The target was a bacterial cold-shock protein: MSQGTVKWFNPAKGYGFITPDEGGTDVFVHFSALDASLTRNGERNLAEGQRVEFQIISGQKGPQAEQVQLV

The starting design was a 94-residue minibinder: SNPSLDELIALLAELQEAADEIVELFFVDGIDVEDDGDFNFTEDMKAFADMEQAVSAGTATDAEIEEMKATTRKLIPKFRKKLAKLKEKKRRAQ

This is the structural model for those sequences.
């Protein structure tokens, strides 16, 4: 599990970026990767500056965050 | 008013439209096509997001605005080309 800070997240669009603590490029996050504990009013969202724990998955789309949850 | 900033905002809106559709196809519909090497989703989305953040923060200089306009003009056809491929694959899958 990596830790990082939400750079921004657009709740209307359902995606954003996380800046990892260990450095490297910012990691894309889609709302489907968010743990259910991040649900507010039936929607999974993040807020800018939020501290999160996550796994980085690499693939054809490049690095993406998965299993995102609050620290 | 700042006409150059207004132009950048309009260009970013065009890119946003394509970006939103790509994200929907990728992560909601589960559609992807083989990468041809020109489009790098995470890298190109990050470039877009960084420009939107700079515009939102109001911190961009005139020179940075011109640079961001040039970058956005290059990204729009890249995103639209990828979007067209994804739409075609989705259409064939129906």
């Amino acid at each position: 599990m990596s830790q990082g800070t939400v750079k921004w997240f657009n709740p209307a669009k359902g995606y954003g970026f996380i800046t990892p603590d260990e450095g490297g490029t910012d990691v894309f996050v889609h709302f489907s990767a968010l743990d259910a504990s991040l649900t507010r009013n039936g929607e999974r969202n993040l807020a800018e500056g939020q501290r999160v724990e996550f796994q980085i998955i690499s693939g054809q789309k490049g690095p993406q965050a998965e299993q995102v949850q609050l620290v | 008013s700042n006409p150059s900033l207004d132009e950048l905002i309009a260009l970013l809106a065009e890119l946003q439209e394509a970006a939103d559709e790509i994200v929907e196809l990728f992560f909601v519909d589960g559609i992807d096509v083989e990468d041809d090497g020109d489009f790098n989703f995470t890298e190109d989305m990050k470039a877009f997001a960084d420009m939107e953040q700079a515009v939102s923060a109001g911190t961009a200089t005139d020179a940075e605005i011109e640079e961001m306009k040039a970058t956005t003009r290059k990204l729009i056809p890249k995103f639209r080309k990828k979007l067209a491929k994804l739409k075609e694959k989705k259409r064939r899958a129906q």

All structures and effects here came from a computer model's assessment of the interface, not from measurement.

The first candidate carried T42Y, in the binder's second helix. Thr42 had touched target Gly62 and Pro63 and hydrogen-bonded to the backbone of Lys61 and Pro63. Predicted affinity fell. Tyrosine lay against target Phe28 and Pro63, which apparently did not repay the loss of those hydrogen bonds.

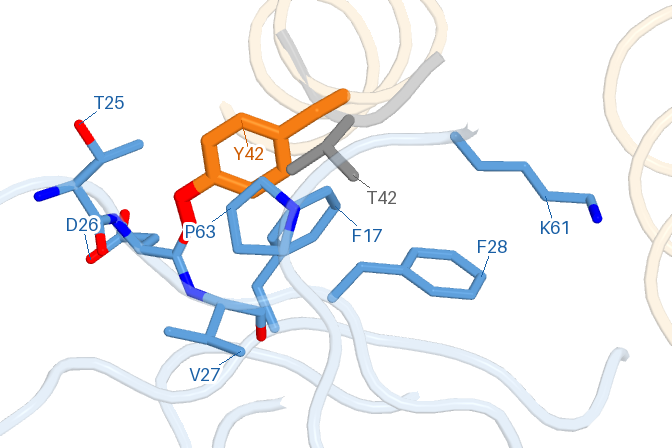
T42Y is shown near target Phe28, Lys61 and Pro63, with the old side chain gray, the new one orange and target residues blue. Only one of the repeated predictions is pictured each time, with dashes for its possible hydrogen bonds; the text goes by what most predictions agree on, which may be fewer bonds.

F26L/T42Y paired that edit with one in the first helix, where Phe26 had rested on target Lys61. It was computed to be unfavorable against the start. Leu26 kept the contact, while Tyr42 again lacked threonine's hydrogen bonds, a plausible shared cause.

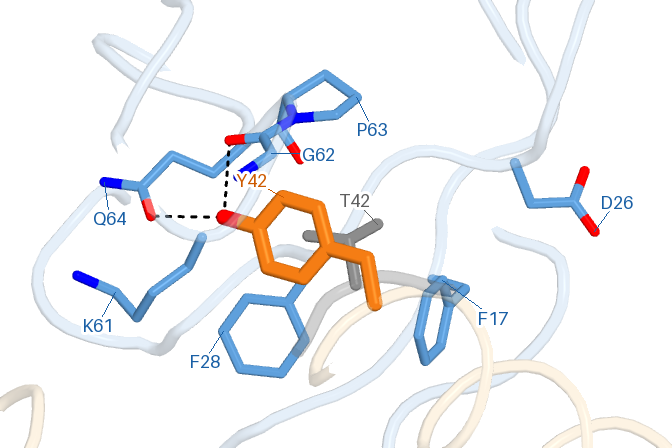
T42Y is shown near target Lys61, Gly62 and Pro63.

T42F replaced the same hydrogen-bonding threonine with phenylalanine. Predicted affinity rose, making this the best design so far. Phe42 packed against target Phe28, Lys61, Gly62 and Gln64 and kept the backbone hydrogen bond to Lys61. Without tyrosine's hydroxyl, the ring seemed to fit without disturbing that pairing.

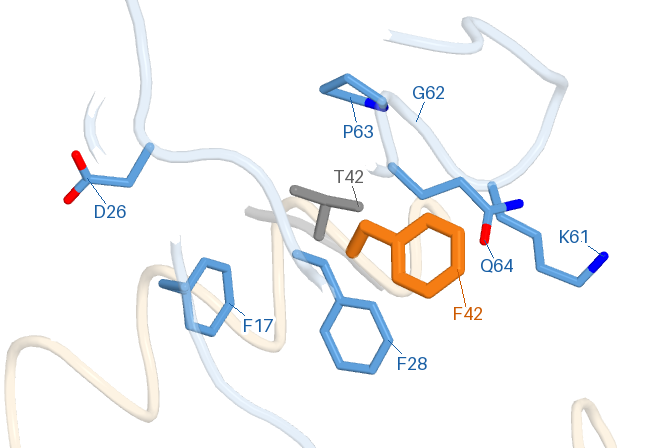
T42F is shown among target Phe28, Lys61, Gly62 and Gln64.

On that background came Q16M/N40G. Binder Gln16 had touched target Lys13 and hydrogen-bonded to Tyr15, while the binder's loop residue Asn40 grazed target Gln60 and Lys61. Predicted affinity was about unchanged, and the edits were set aside. Met16 lost the hydrogen bond and Gly40 gained a backbone one to target Gln60, so the effects may have cancelled.

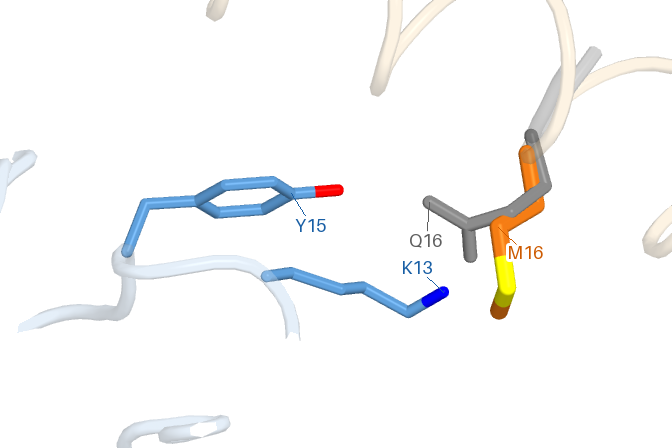
Q16M is shown beside target Lys13 and Tyr15.

F26W enlarged the binder ring that leaned on target Lys61. The result was a predicted loss. Tryptophan still reached that lysine, but binder Met45 lost touch with target Phe28, so the extra bulk may have shifted the neighboring packing.

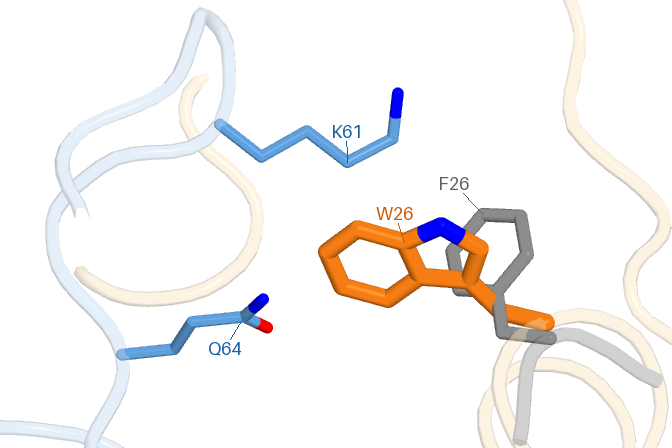
F26W is shown with target Lys61 and Gln64.

N40Y put a ring at the binder position that brushed target Gln60 and Lys61. It was computed to be roughly neutral and was not kept. Tyrosine made equally faint contact, probably because this position lay at the edge of the interface.

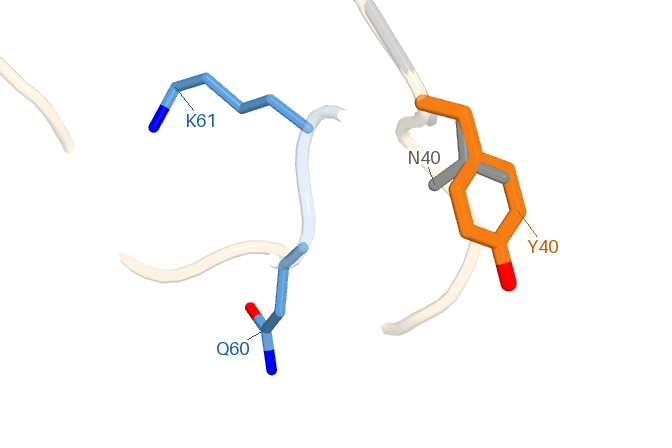
N40Y is shown near target Gln60 and Lys61.

E52M/Q53A changed neighbors in the second helix. Glu52 had no stable partner, and Gln53 had hydrogen-bonded to target Lys7. The pair was expected to enhance affinity and joined Phe42 in the best design so far. Met52 and binder Phe48 now packed on target Trp8, and Ala53 on target Lys7. Binder Asp20 exchanged its salt bridge to target Lys13 for a hydrogen bond to Asn10, and binder Gln16 lost its earlier contacts. Covering the tryptophan with nonpolar side chains was a likely benefit, although neither edit was tested alone.

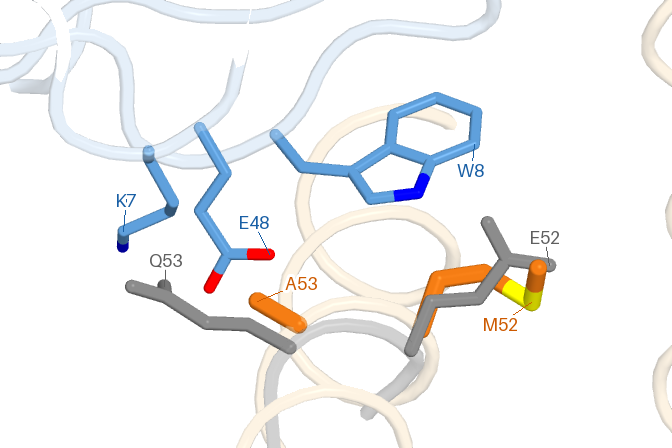
E52M/Q53A is shown with target Lys7, Trp8 and Glu48, the old binder laid onto the new pose.

Next was E24R/F26L. Binder Glu24 had only skimmed target Lys13, and binder Phe26 lay on target Lys61. Predicted affinity fell sharply. Leu26 kept its contact and Arg24 found no lasting partner, while binder Phe41 and Phe48 came away from target Phe28 and Trp8, respectively. Reversing a charge near a target lysine may have contributed.

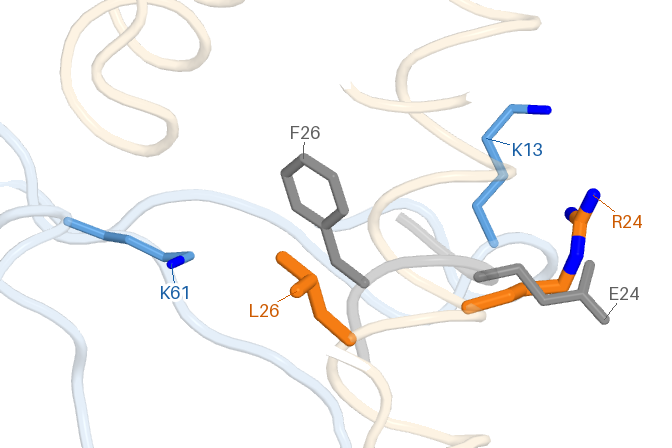
E24R/F26L is shown with target Lys13 and Lys61.

E24H/D32E changed that glutamate near target Lys13 together with binder Asp32, a loop residue then without a steady contact. It was computed to be strongly unfavorable. Neither new side chain engaged the target, and the same aromatic contacts disappeared. Both candidates had removed Glu24, suggesting that its charge mattered, though its direct contacts did not explain so large an effect.

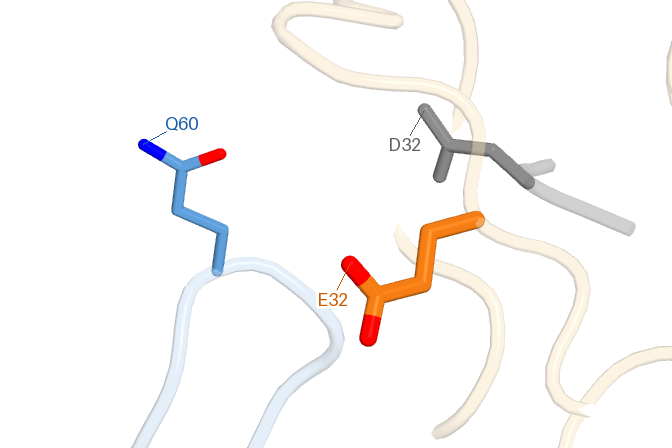
D32E is shown near target Gln60.

M45H altered the binder methionine lying across target Tyr15 and Phe17. The predicted loss was large. The model could no longer place the binder reliably, perhaps because a rigid, polar ring suited this aromatic surface less than a flexible, nonpolar chain.

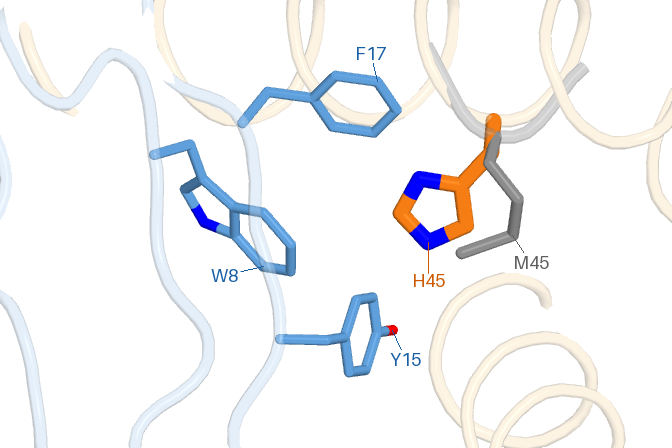
M45H is shown with target Trp8, Tyr15 and Phe17, the variant laid onto the earlier design's pose.

F27Q/F42Y changed two binder rings. Phe27 had contacted target Phe28, His30 and Gln64, and Phe42 had contacted target Phe28 and Lys61 through Pro63. Predicted affinity held about level, and neither edit was carried forward. Gln27 still reached target Phe28 and His30, and Tyr42 kept its predecessor's partners, so most of the packing apparently survived.

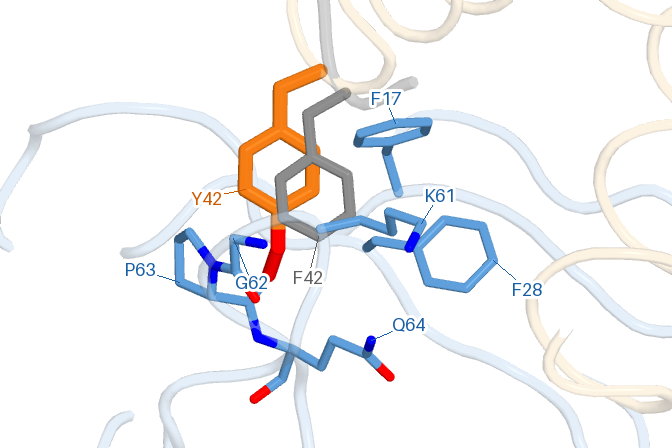
F42Y is shown among target Phe28, Lys61, Gly62 and Pro63.

F27A cut the binder ring facing target Phe28, His30 and Gln64 down to a methyl group. This was expected to reduce affinity greatly. Alanine reached only His30. Taken with the glutamine variant, this suggested that reach to target Phe28 mattered more than aromaticity.

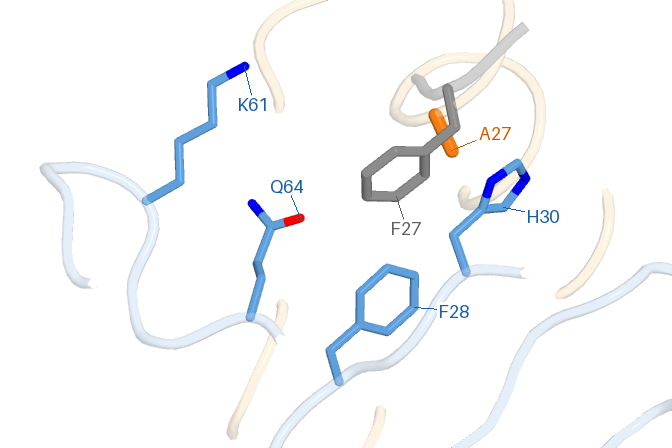
F27A is shown with target Phe28, His30 and Gln64.

M45F offered target Tyr15 and Phe17 a nonpolar ring in place of the methionine between them. Predicted affinity fell steeply. Phenylalanine touched both residues, so the contacts gave no clear explanation. With histidine also disfavored, methionine's slender, flexible shape was probably important.

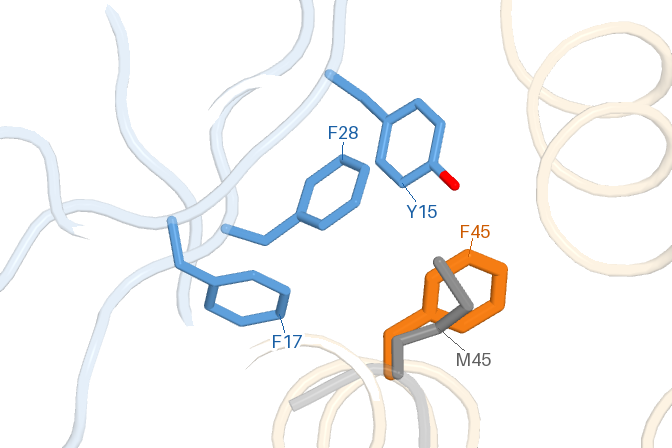
M45F is shown against target Tyr15, Phe17 and Phe28.

Q16I/A19L placed branched, nonpolar side chains in the first helix, where Gln16 had grazed target Trp8 and Asn10, and Ala19 had grazed target Tyr15. A large predicted loss followed. No dependable bound arrangement emerged, so crowding near the target's rings remained only a possibility.

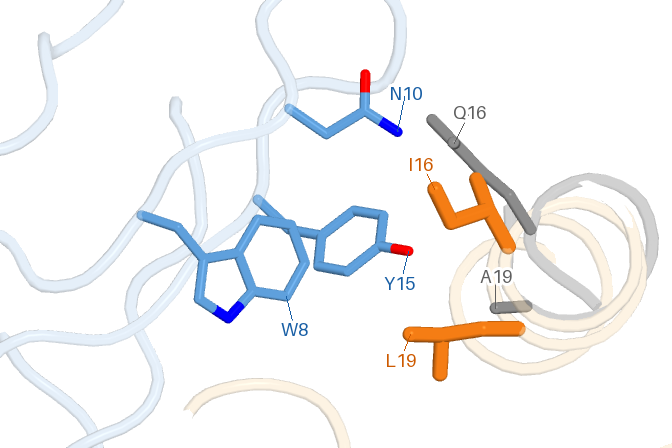
Q16I/A19L is shown with target Trp8, Asn10 and Tyr15.

F42Y/M52L edited the binder ring on target Phe28 and Lys61 through Pro63, along with the methionine on target Trp8. The combination was computed to be highly unfavorable. Leu52 still touched Trp8, but Tyr42 now lay against target Phe17, Thr25, Asp26 and Pro63, hydrogen-bonding to the Asp26 backbone. Either that shift or leucine's branched shape could have been responsible.

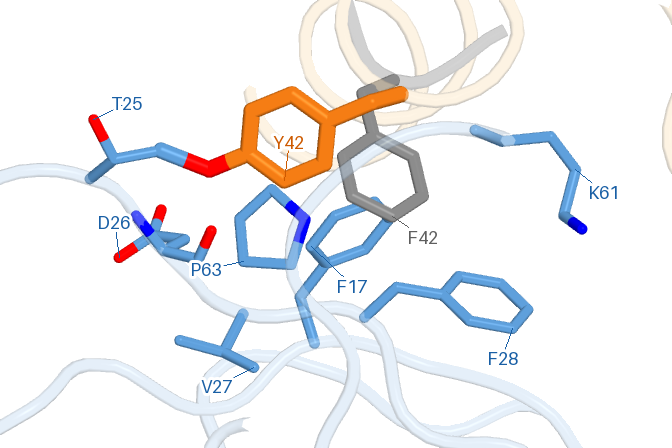
F42Y is shown near target Phe17, Thr25, Asp26 and Pro63.

In A19M/V23D, binder Ala19 had lightly touched target Tyr15, while binder Val23 had sat against target Tyr15 and Phe28. Predicted affinity fell a long way, and the binder's placement became uncertain. Burying a carboxylate against aromatic rings was a likely cost, though a larger residue at 19 may also have hurt.

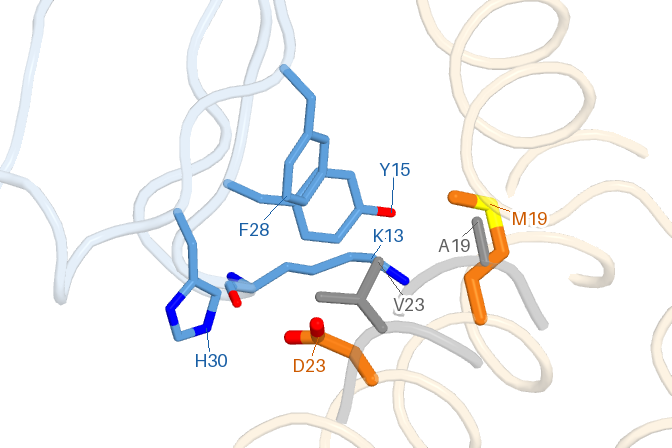
A19M/V23D is shown with target Tyr15, Phe28 and His30.

F26V/F42N removed two binder rings, Phe26 from target Lys61 and Phe42 from target Phe28 and Lys61 through Pro63. The result was a predicted gain, and both edits were kept. Val26 still touched Lys61, while Asn42 packed on target Pro63 and hydrogen-bonded to its backbone. A small polar side chain may have suited that loop's exposed backbone, but the two contributions could not be separated.

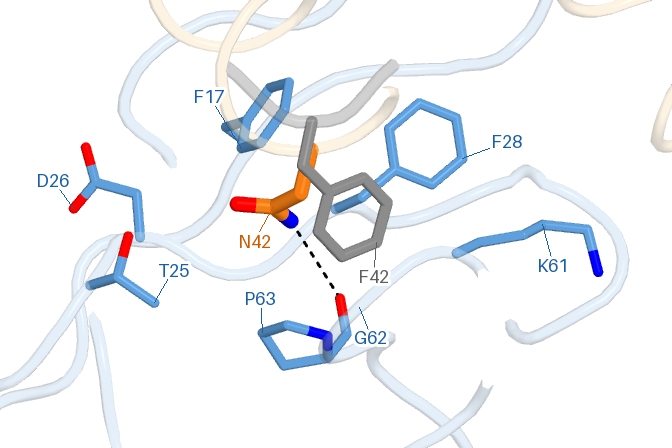
F42N is shown near target Phe28, Lys61, Gly62 and Pro63.

That candidate was the best overall, carrying F26V/T42N/E52M/Q53A with a large predicted gain over the start: SNPSLDELIALLAELQEAADEIVELVFVDGIDVEDDGDFNFNEDMKAFADMMAAVSAGTATDAEIEEMKATTRKLIPKFRKKLAKLKEKKRRAQ

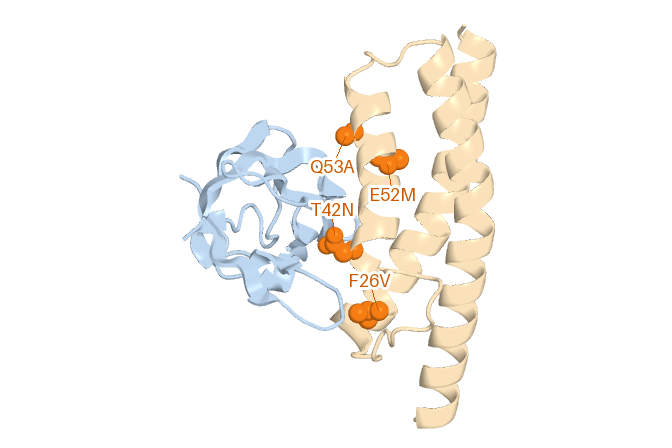
The final complex is shown with the target pale blue, the binder pale orange and side chains that differ from the start as orange spheres.

The predictions favored a binder that covered the target's aromatic residues with well-fitted, mostly nonpolar side chains. That meant flexible Met45 on target Tyr15 and Phe17, Val23 on target Tyr15 and Phe28, and a residue at 27 long enough to reach target Phe28 and His30. Binder Phe48, Ala49 and Met52 covered target Trp8, with Met52 favored in combination with Ala53. Around this patch, binder Asp20 hydrogen-bonded to target Asn10 and Tyr15, and binder Lys46 and Asp50 formed salt bridges with target Asp26 and Lys7, though these positions were never edited.

At binder position 42, the favored designs held a hydrogen bond to the target's Lys61 to Pro63 loop when they were adopted, and asparagine paired with Val26 did best. The predictions disfavored rings at 45, alanine at 27 and tryptophan at 26, and no candidate with tyrosine at 42 brought a gain. On the less certain evidence of paired edits, they also argued against removing Glu24, enlarging Ala19 or placing a negative charge at 23.